Mutating a minibinder against an Fe-S metabolism associated domain

The target is an Fe-S metabolism associated domain-containing protein from Planctomycetota.

Target sequence: MNSVQTRLDRIIGEFSDLDGREKLELLLDYANSLAPLSQEYQSRKVSEDRRVPECQTPVFLWAEVTNGMASLIAEVAPEAPTVKGFVAILAAAIDGQPAAAACLLPDNVLEQMGLADVLGILRTRGLRAIVGRVNRGILNEMKPHDHHDQRTM

Starting minibinder: SPELEKLMREFSKRFDKILAEYEKKLSDPKLSESEREKIIEEFFEAVKKLVKEFKKLAAFAAKSSKEKEEAHRLAFKLRRKKRDVIRRYQ

Structure prediction before any mutation:
């Protein structure tokens, strides 16, 4: 089992004992742990196309690889604290971990945490899209510099 | 309720003992990665059992919605502390 999945299994385990109120409280606690964007990323938010269009509320993501290690930088509109909490969970799972593990987030991680029932169908769609974008983004960052114009991945 | 206050003190002390034991184990520089992961899993499960036991007993001791909320807040705090420790060492 890779290091990211070990971290995810612990987080899933935290949710497994919780009722709906407690799950929402845990999500909000994670939301408070998401670092605000640095001034550099605030500028990049304006100049780069990083908005997640599947989310009705503004969400901006950077899934990056430095020295083989993944990081997730994000800004989530303050009116969407449950989305912010989920993004913070993904950051907690992948930050500082090998990129090869960080691009293998399960498509059903929301369901494994029991969050689909708590959040409803529209929110769940946007969060699944965020998972896919993190996986794709890390995978693209793993490509050799010489191959930036690859077709799909 | 005097019963709830006693439970909250007892379980806070039990948590502190668990934390001290596991932080000592996790601070050993000779641990292999495999040994460290096993200790982290044991710590996770020990606190999970402690909080479950606390919630069961507090359900009988809490007499008002204020007291139920106090018990809820302690359980949340202990889970947060568990999470913070795991994050430090994993």
């Amino acid at each position: 089992m890779n290091s990211v999945q070990t971290r995810l299994d612990r987080i899933i385990g935290e949710f497994s004992d919780l009722d709906g109120r407690e799950k929402l409280e845990l999500l909000l606690d994670y939301a408070n742990s998401l670092a605000p964007l640095s001034q550099e990323y605030q500028s990049r938010k304006v100049s780069e196309d990083r908005r997640v269009p599947e989310c009705q509320t503004p969400v901006f993501l950077w899934a990056e690889v430095t020295n083989g290690m993944a990081s997730l930088i994000a800004e989530v509109a303050p009116e969407a604290p449950t989305v912010k909490g989920f993004v913070a969970i993904l950051a907690a799972a992948i930050d500082g971990q090998p990129a090869a593990a960080a691009c293998l987030l399960p498509d059903n991680v929301l369901e494994q945490m029991g969050l689909a029932d708590v959040l409803g169908i529209l929110r769940t769609r946007g969060l699944r899209a965020i998972v896919g974008r993190v996986n794709r983004g890390i995978l693209n960052e793993m490509k050799p510099h010489d191959h930036h114009d690859q077709r799909t991945m | 309720s005097p019963e709830l206050e006693k439970l909250m003190r007892e379980f806070s002390k039990r948590f502190d003992k668990i934390l001290a034991e596991y932080e000592k184990k996790l601070s050993d520089p000779k641990l292999s990665e495999s040994e460290r992961e096993k200790i982290i899993e044991e710590f996770f499960e020990a606190v999970k059992k402690l909080v479950k036991e606390f919630k069961k007993l507090a359900a009988f001791a809490a007499k008002s919605s204020k007291e139920k909320e106090e018990a809820h807040r302690l359980a949340f705090k202990l889970r947060r502390k568990k999470r913070d420790v795991i994050r430090r060492y994993q």

All the structures and changes in binding described here are computed predictions, not measurements.

1. How would binding to the target shift if the binder took on R83H, in helix 3? It is predicted to weaken greatly. The binder's R83 lies against the target's E14, L26 and Y30 and forms salt bridges with E14 and D29. Histidine is shorter and mostly uncharged, so it probably cannot serve this acidic patch. The variant cannot be placed reliably on the target, so its contacts are unknown. R83 stays.

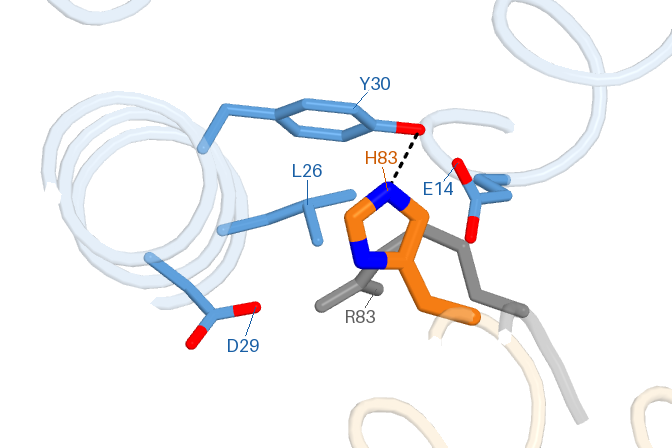
R83H near the target's E14, L26, D29 and Y30, with the old side chain in gray, the new one in orange and target residues in blue. Only one of the repeated predictions is pictured each time, with dashes for its possible hydrogen bonds; the text follows the consensus of the predictions, so the two can differ.

2. Does F44P, in helix 2, favour binding or disfavour it? The prediction strongly disfavours it. The ring of F44 covers the target's G13 and E14, where glycine's lack of a side chain leaves room for a large group. Proline makes no lasting contact, and the binder also loses the packing of I40 against target R10 and of Q90 against target R7. Proline may distort the helix as well as removing the ring. F44 is kept.

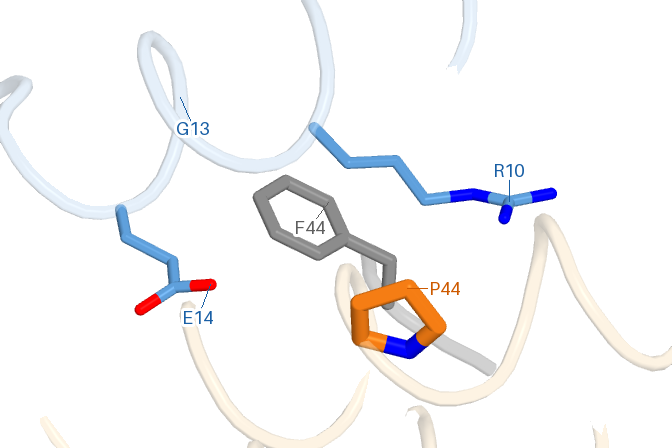
F44P beside the target's R10, G13 and E14.

3. Does R80Y, in helix 3, cost us anything in binding? Yes, a great deal of predicted binding is lost. R80 forms a salt bridge with the target's D29. Tyrosine still rests against D29 but has no positive charge to offer it, and the binder's Q90 loses its hydrogen bond to target R10. Touching this aspartate seems a poor substitute for pairing with its charge, and R80 remains.

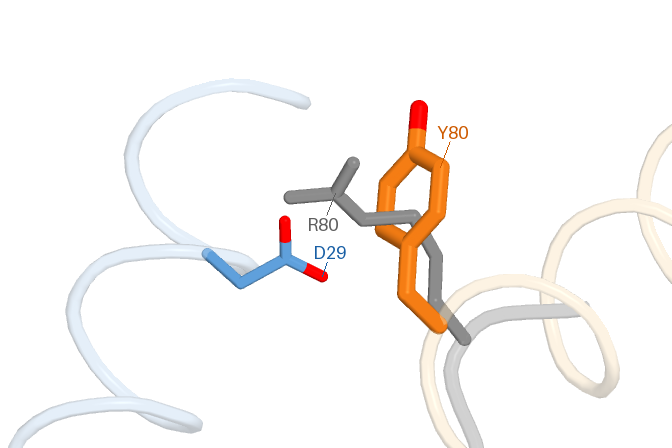
R80Y and the target's D29.

4. Is the I86L variant, altered in helix 3, predicted to improve on the best design so far? No, it is a step backward. I86 only grazes the target's R10, whereas leucine settles against it. At the same time, the hydrogen bond from the binder's Q90 to R10 disappears. The added packing may come at the expense of a more useful polar contact, and the mutation is dropped.

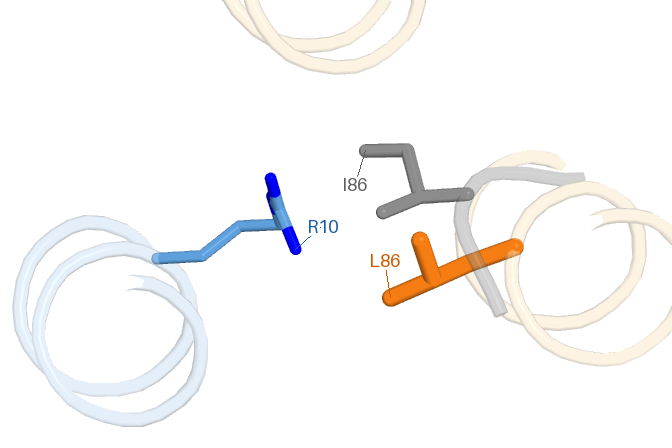
I86L next to the target's R10.

5. What would happen to binding if the binder took on E37N, in helix 2? It would probably strengthen. E37 forms a salt bridge with the target's R10, and the shorter, neutral asparagine makes a hydrogen bond to it instead. Giving up a charge pair is not an obvious gain, but the binder's E41 also pairs with R10, so a compact amide may fit here better than another acid. This variant becomes the best design so far.

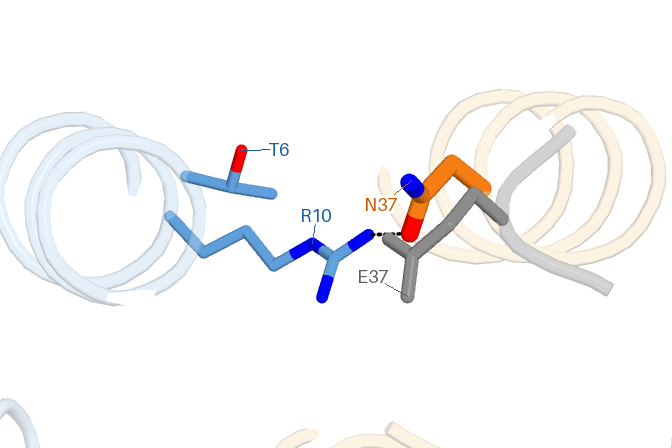
E37N with the target's T6 and R10.

6. Is K24A, in helix 1, good or bad for predicted binding? Neither, it seems. The lysine has no persistent contact with the target, and nor does the alanine. Removing a long, charged side chain probably matters little this far from the interface. The best design so far keeps K24.

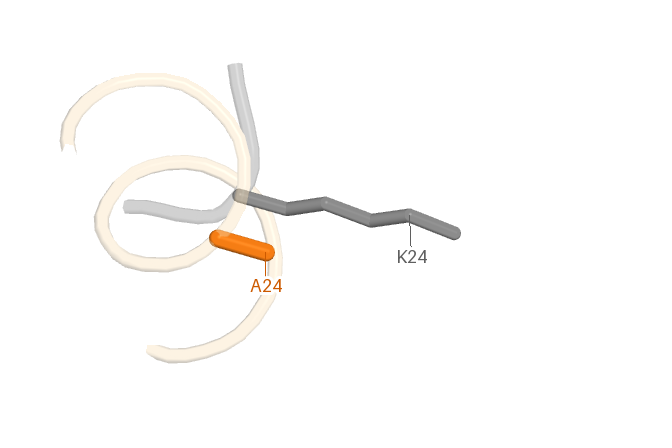
K24A, with no target residue close enough to be drawn.

7. Is there a price in binding for L74F, in helix 3? No, predicted binding holds. Neither leucine nor the larger phenylalanine engages the target from this position. Elsewhere, the binder's K52 comes to rest against target D17, but that brings no clear benefit. The mutation is not carried forward.

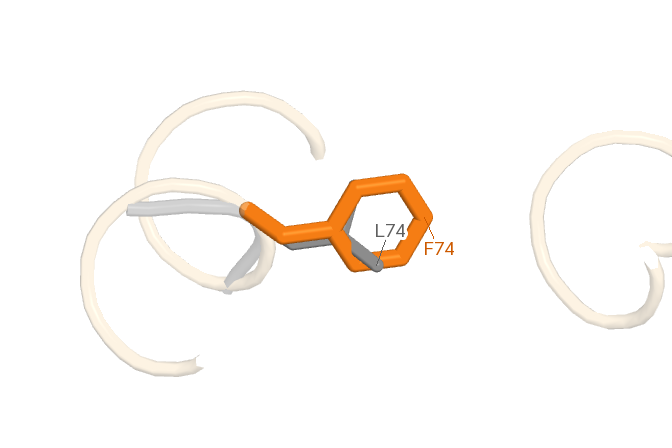
L74F, which has no target residue near enough to show.

8. Is I40V, in helix 2, expected to improve on the best design so far? No, it sets the design back. I40 lies against the target's R10, and valine, one carbon smaller, still does. What goes missing is the hydrogen bond between the binder's N37 and R10. The fuller isoleucine may help hold the arginine where its polar partners can reach it, and I40 is retained.

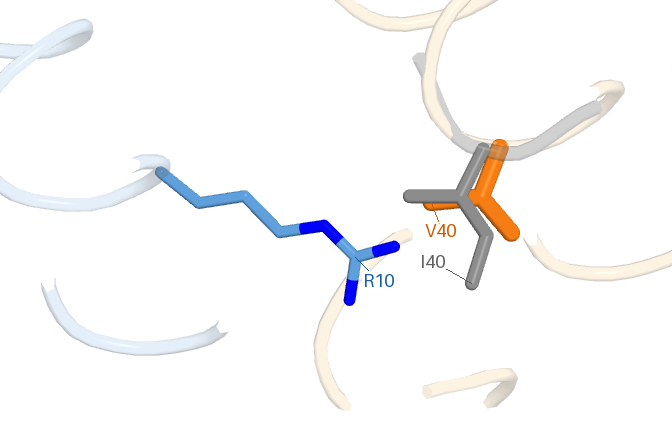
I40V alongside the target's R10.

9. How would binding respond to R87I, in helix 3? It would probably not shift. R87 makes no sustained contact with the target, and isoleucine adds none. Unlike the nearby R80 and R83, this arginine has no steady acidic partner on the target, which may be why its charge is dispensable. The design stays as it is.

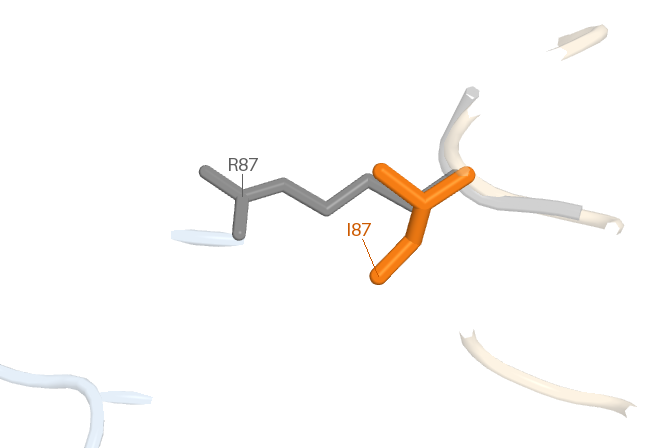
R87I, with no target residue within drawing range.

10. Does Q90Y, in the loop at the binder's C-terminus, help binding or hinder it? It is predicted to hinder it severely. Q90 rests against the target's R7 and hydrogen bonds to R10. Tyrosine keeps the contact with R7 but loses the hydrogen bond, and a new contact between the binder's R87 and target Y30 does not compensate. The rigid ring probably cannot present a polar group to R10 as the flexible amide does. Q90 stays.

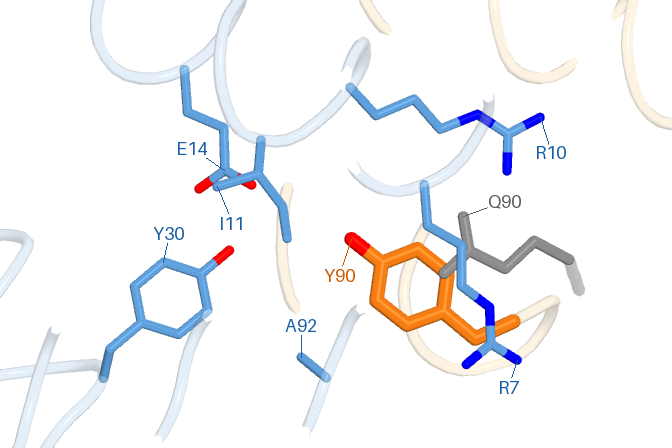
Q90Y among the target's R7, R10, I11, E14, Y30 and A92.

11. Does K52L, in helix 2, cost any binding? No, the prediction is about level. K52 forms a salt bridge with the target's D17 in the starting design, but in the best design so far it only brushes that residue. Leucine sits more closely against D17, although a hydrocarbon has little to offer a carboxylate. Apparently little is given up or gained, and K52 is kept.

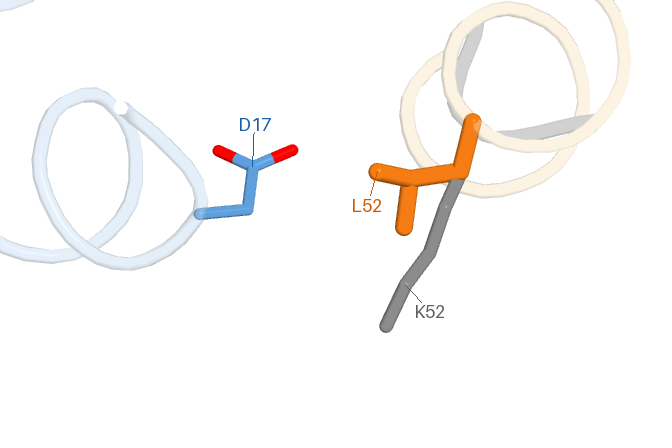
K52L beside the target's D17.

12. Is the K52N variant predicted to do better than the best design so far? No, the two are roughly equal. Asparagine replaces the lysine's glancing contact with a hydrogen bond to the target's D17. That residue lies in a loop, where water may compete for such a bond. With lysine, leucine and asparagine faring alike, this helix 2 position seems to contribute little, and the mutation is left out.

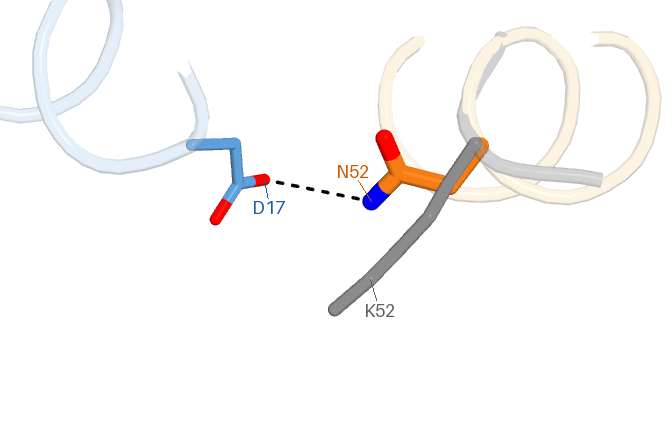
K52N and the target's D17.

13. How would binding change if the binder took on E41D, in helix 2? It would likely strengthen. Both glutamate and aspartate form a salt bridge with the target's R10, so the contacts alone do not explain the gain. One possibility is that the shorter acid holds the same charge in place with less flexibility to lose. D41 joins N37 in the best design so far.

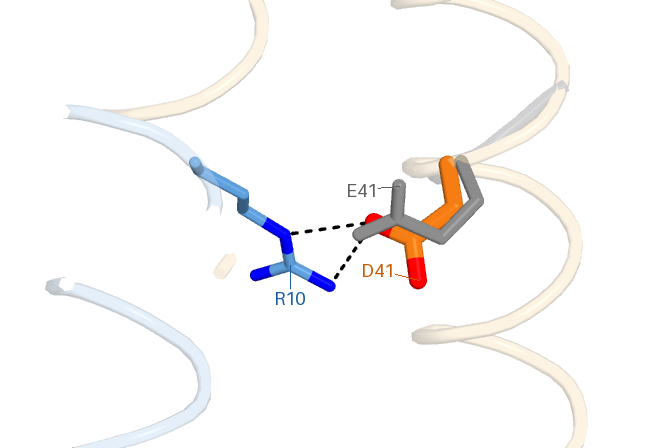
E41D next to the target's R10.

14. Does F44H, in helix 2, work for binding or against it? Against it, according to the prediction. Phenylalanine fits closely over the target's G13 and E14, while the smaller, more polar histidine ring only skims them. Together with the larger loss from proline, this suggests that the site needs a broad, nonpolar surface. F44 remains.

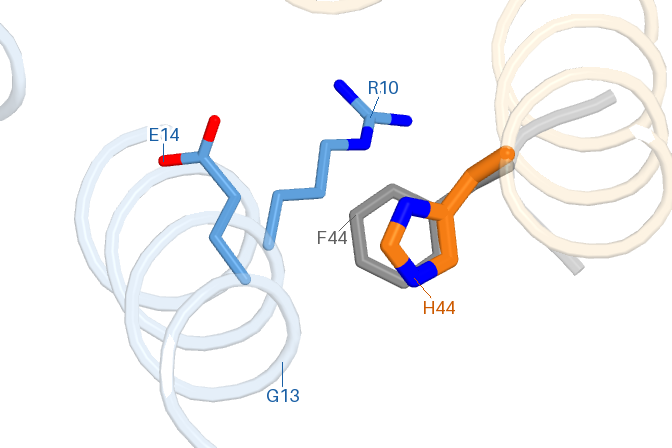
F44H with the target's R10, G13 and E14.

15. Does K52N cost anything in binding now that the binder carries D41? No, predicted binding holds steady. As before, asparagine hydrogen bonds to the target's D17, which lysine hardly reaches. The added bond again makes no clear difference, supporting the view that this position is tolerant. The design keeps its lysine.

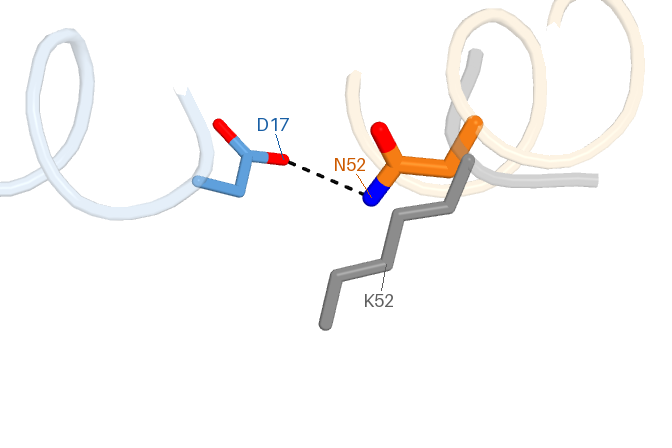
K52N near the target's D17.

16. Is H72I, in helix 3, predicted to be an advance on the best design so far? No, it is a step down. H72 nestles against the target's R21, E22 and E25 and hydrogen bonds to E25. Isoleucine cannot make that bond, loses touch with E22 and has only fleeting contact with R21 and E25. A polar ring appears to suit this charged surface better than a branched hydrocarbon, so H72 is retained.

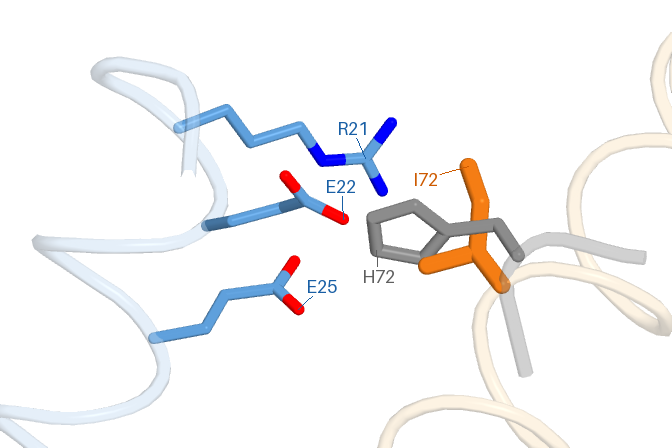
H72I by the target's R21, E22 and E25.

17. Where would binding go if the binder took on K68E, in helix 3? It would probably stay about the same. Neither the lysine nor the glutamate holds a contact with the target. Even a reversal of charge seems to matter little without a partner across the interface, and the mutation is not adopted.

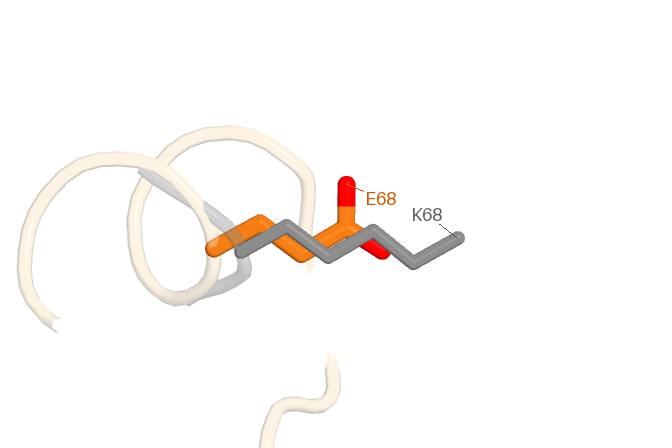
K68E, with no target residue close enough to appear.

The best design overall is E37N/E41D. It is predicted to bind far better than the starting design, and its interface is modelled with confidence.

Final minibinder: SPELEKLMREFSKRFDKILAEYEKKLSDPKLSESERNKIIDEFFEAVKKLVKEFKKLAAFAAKSSKEKEEAHRLAFKLRRKKRDVIRRYQ

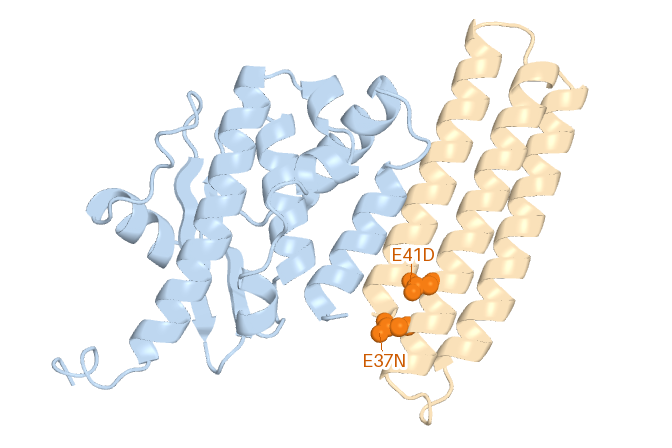
The whole final complex, with the target in pale blue, the binder in pale orange and the side chains that differ from the start as orange spheres.

The predictions favour a binder that surrounds the target's R10 with well-fitted partners. Both gains come from shortening a glutamate there, giving a small amide at binder position 37 and a short acid at 41. They work alongside a full-sized isoleucine at 40 and a glutamine at 90, which hydrogen bonds to R10 and rests against target R7. Further along helix 2, position 44 does best with a large nonpolar ring over the target's G13 and E14.

On helix 3, the predictions favour long, positive side chains facing the target's acids: R80 for D29, and R83 for E14 and D29. Position 72 suits a polar ring that can hydrogen bond to target E25. Other binder residues complete the modelled interface, though their preferences are untested. K55 and R79 pair with target E22, E69 pairs with R21, F76 lies over E25 and D29, and K48 meets S16 and D17.

The predictions argue against giving up the charge at 80 or 83, putting proline or a smaller polar ring at 44, or placing a branched hydrocarbon at 72. They also warn against mutations that cost target R10 a hydrogen bond, even when packing is kept or added. The substitutions tried at binder positions 24, 52, 68, 74 and 87 make little predicted difference, so an extra contact is not in itself a reason to expect tighter binding.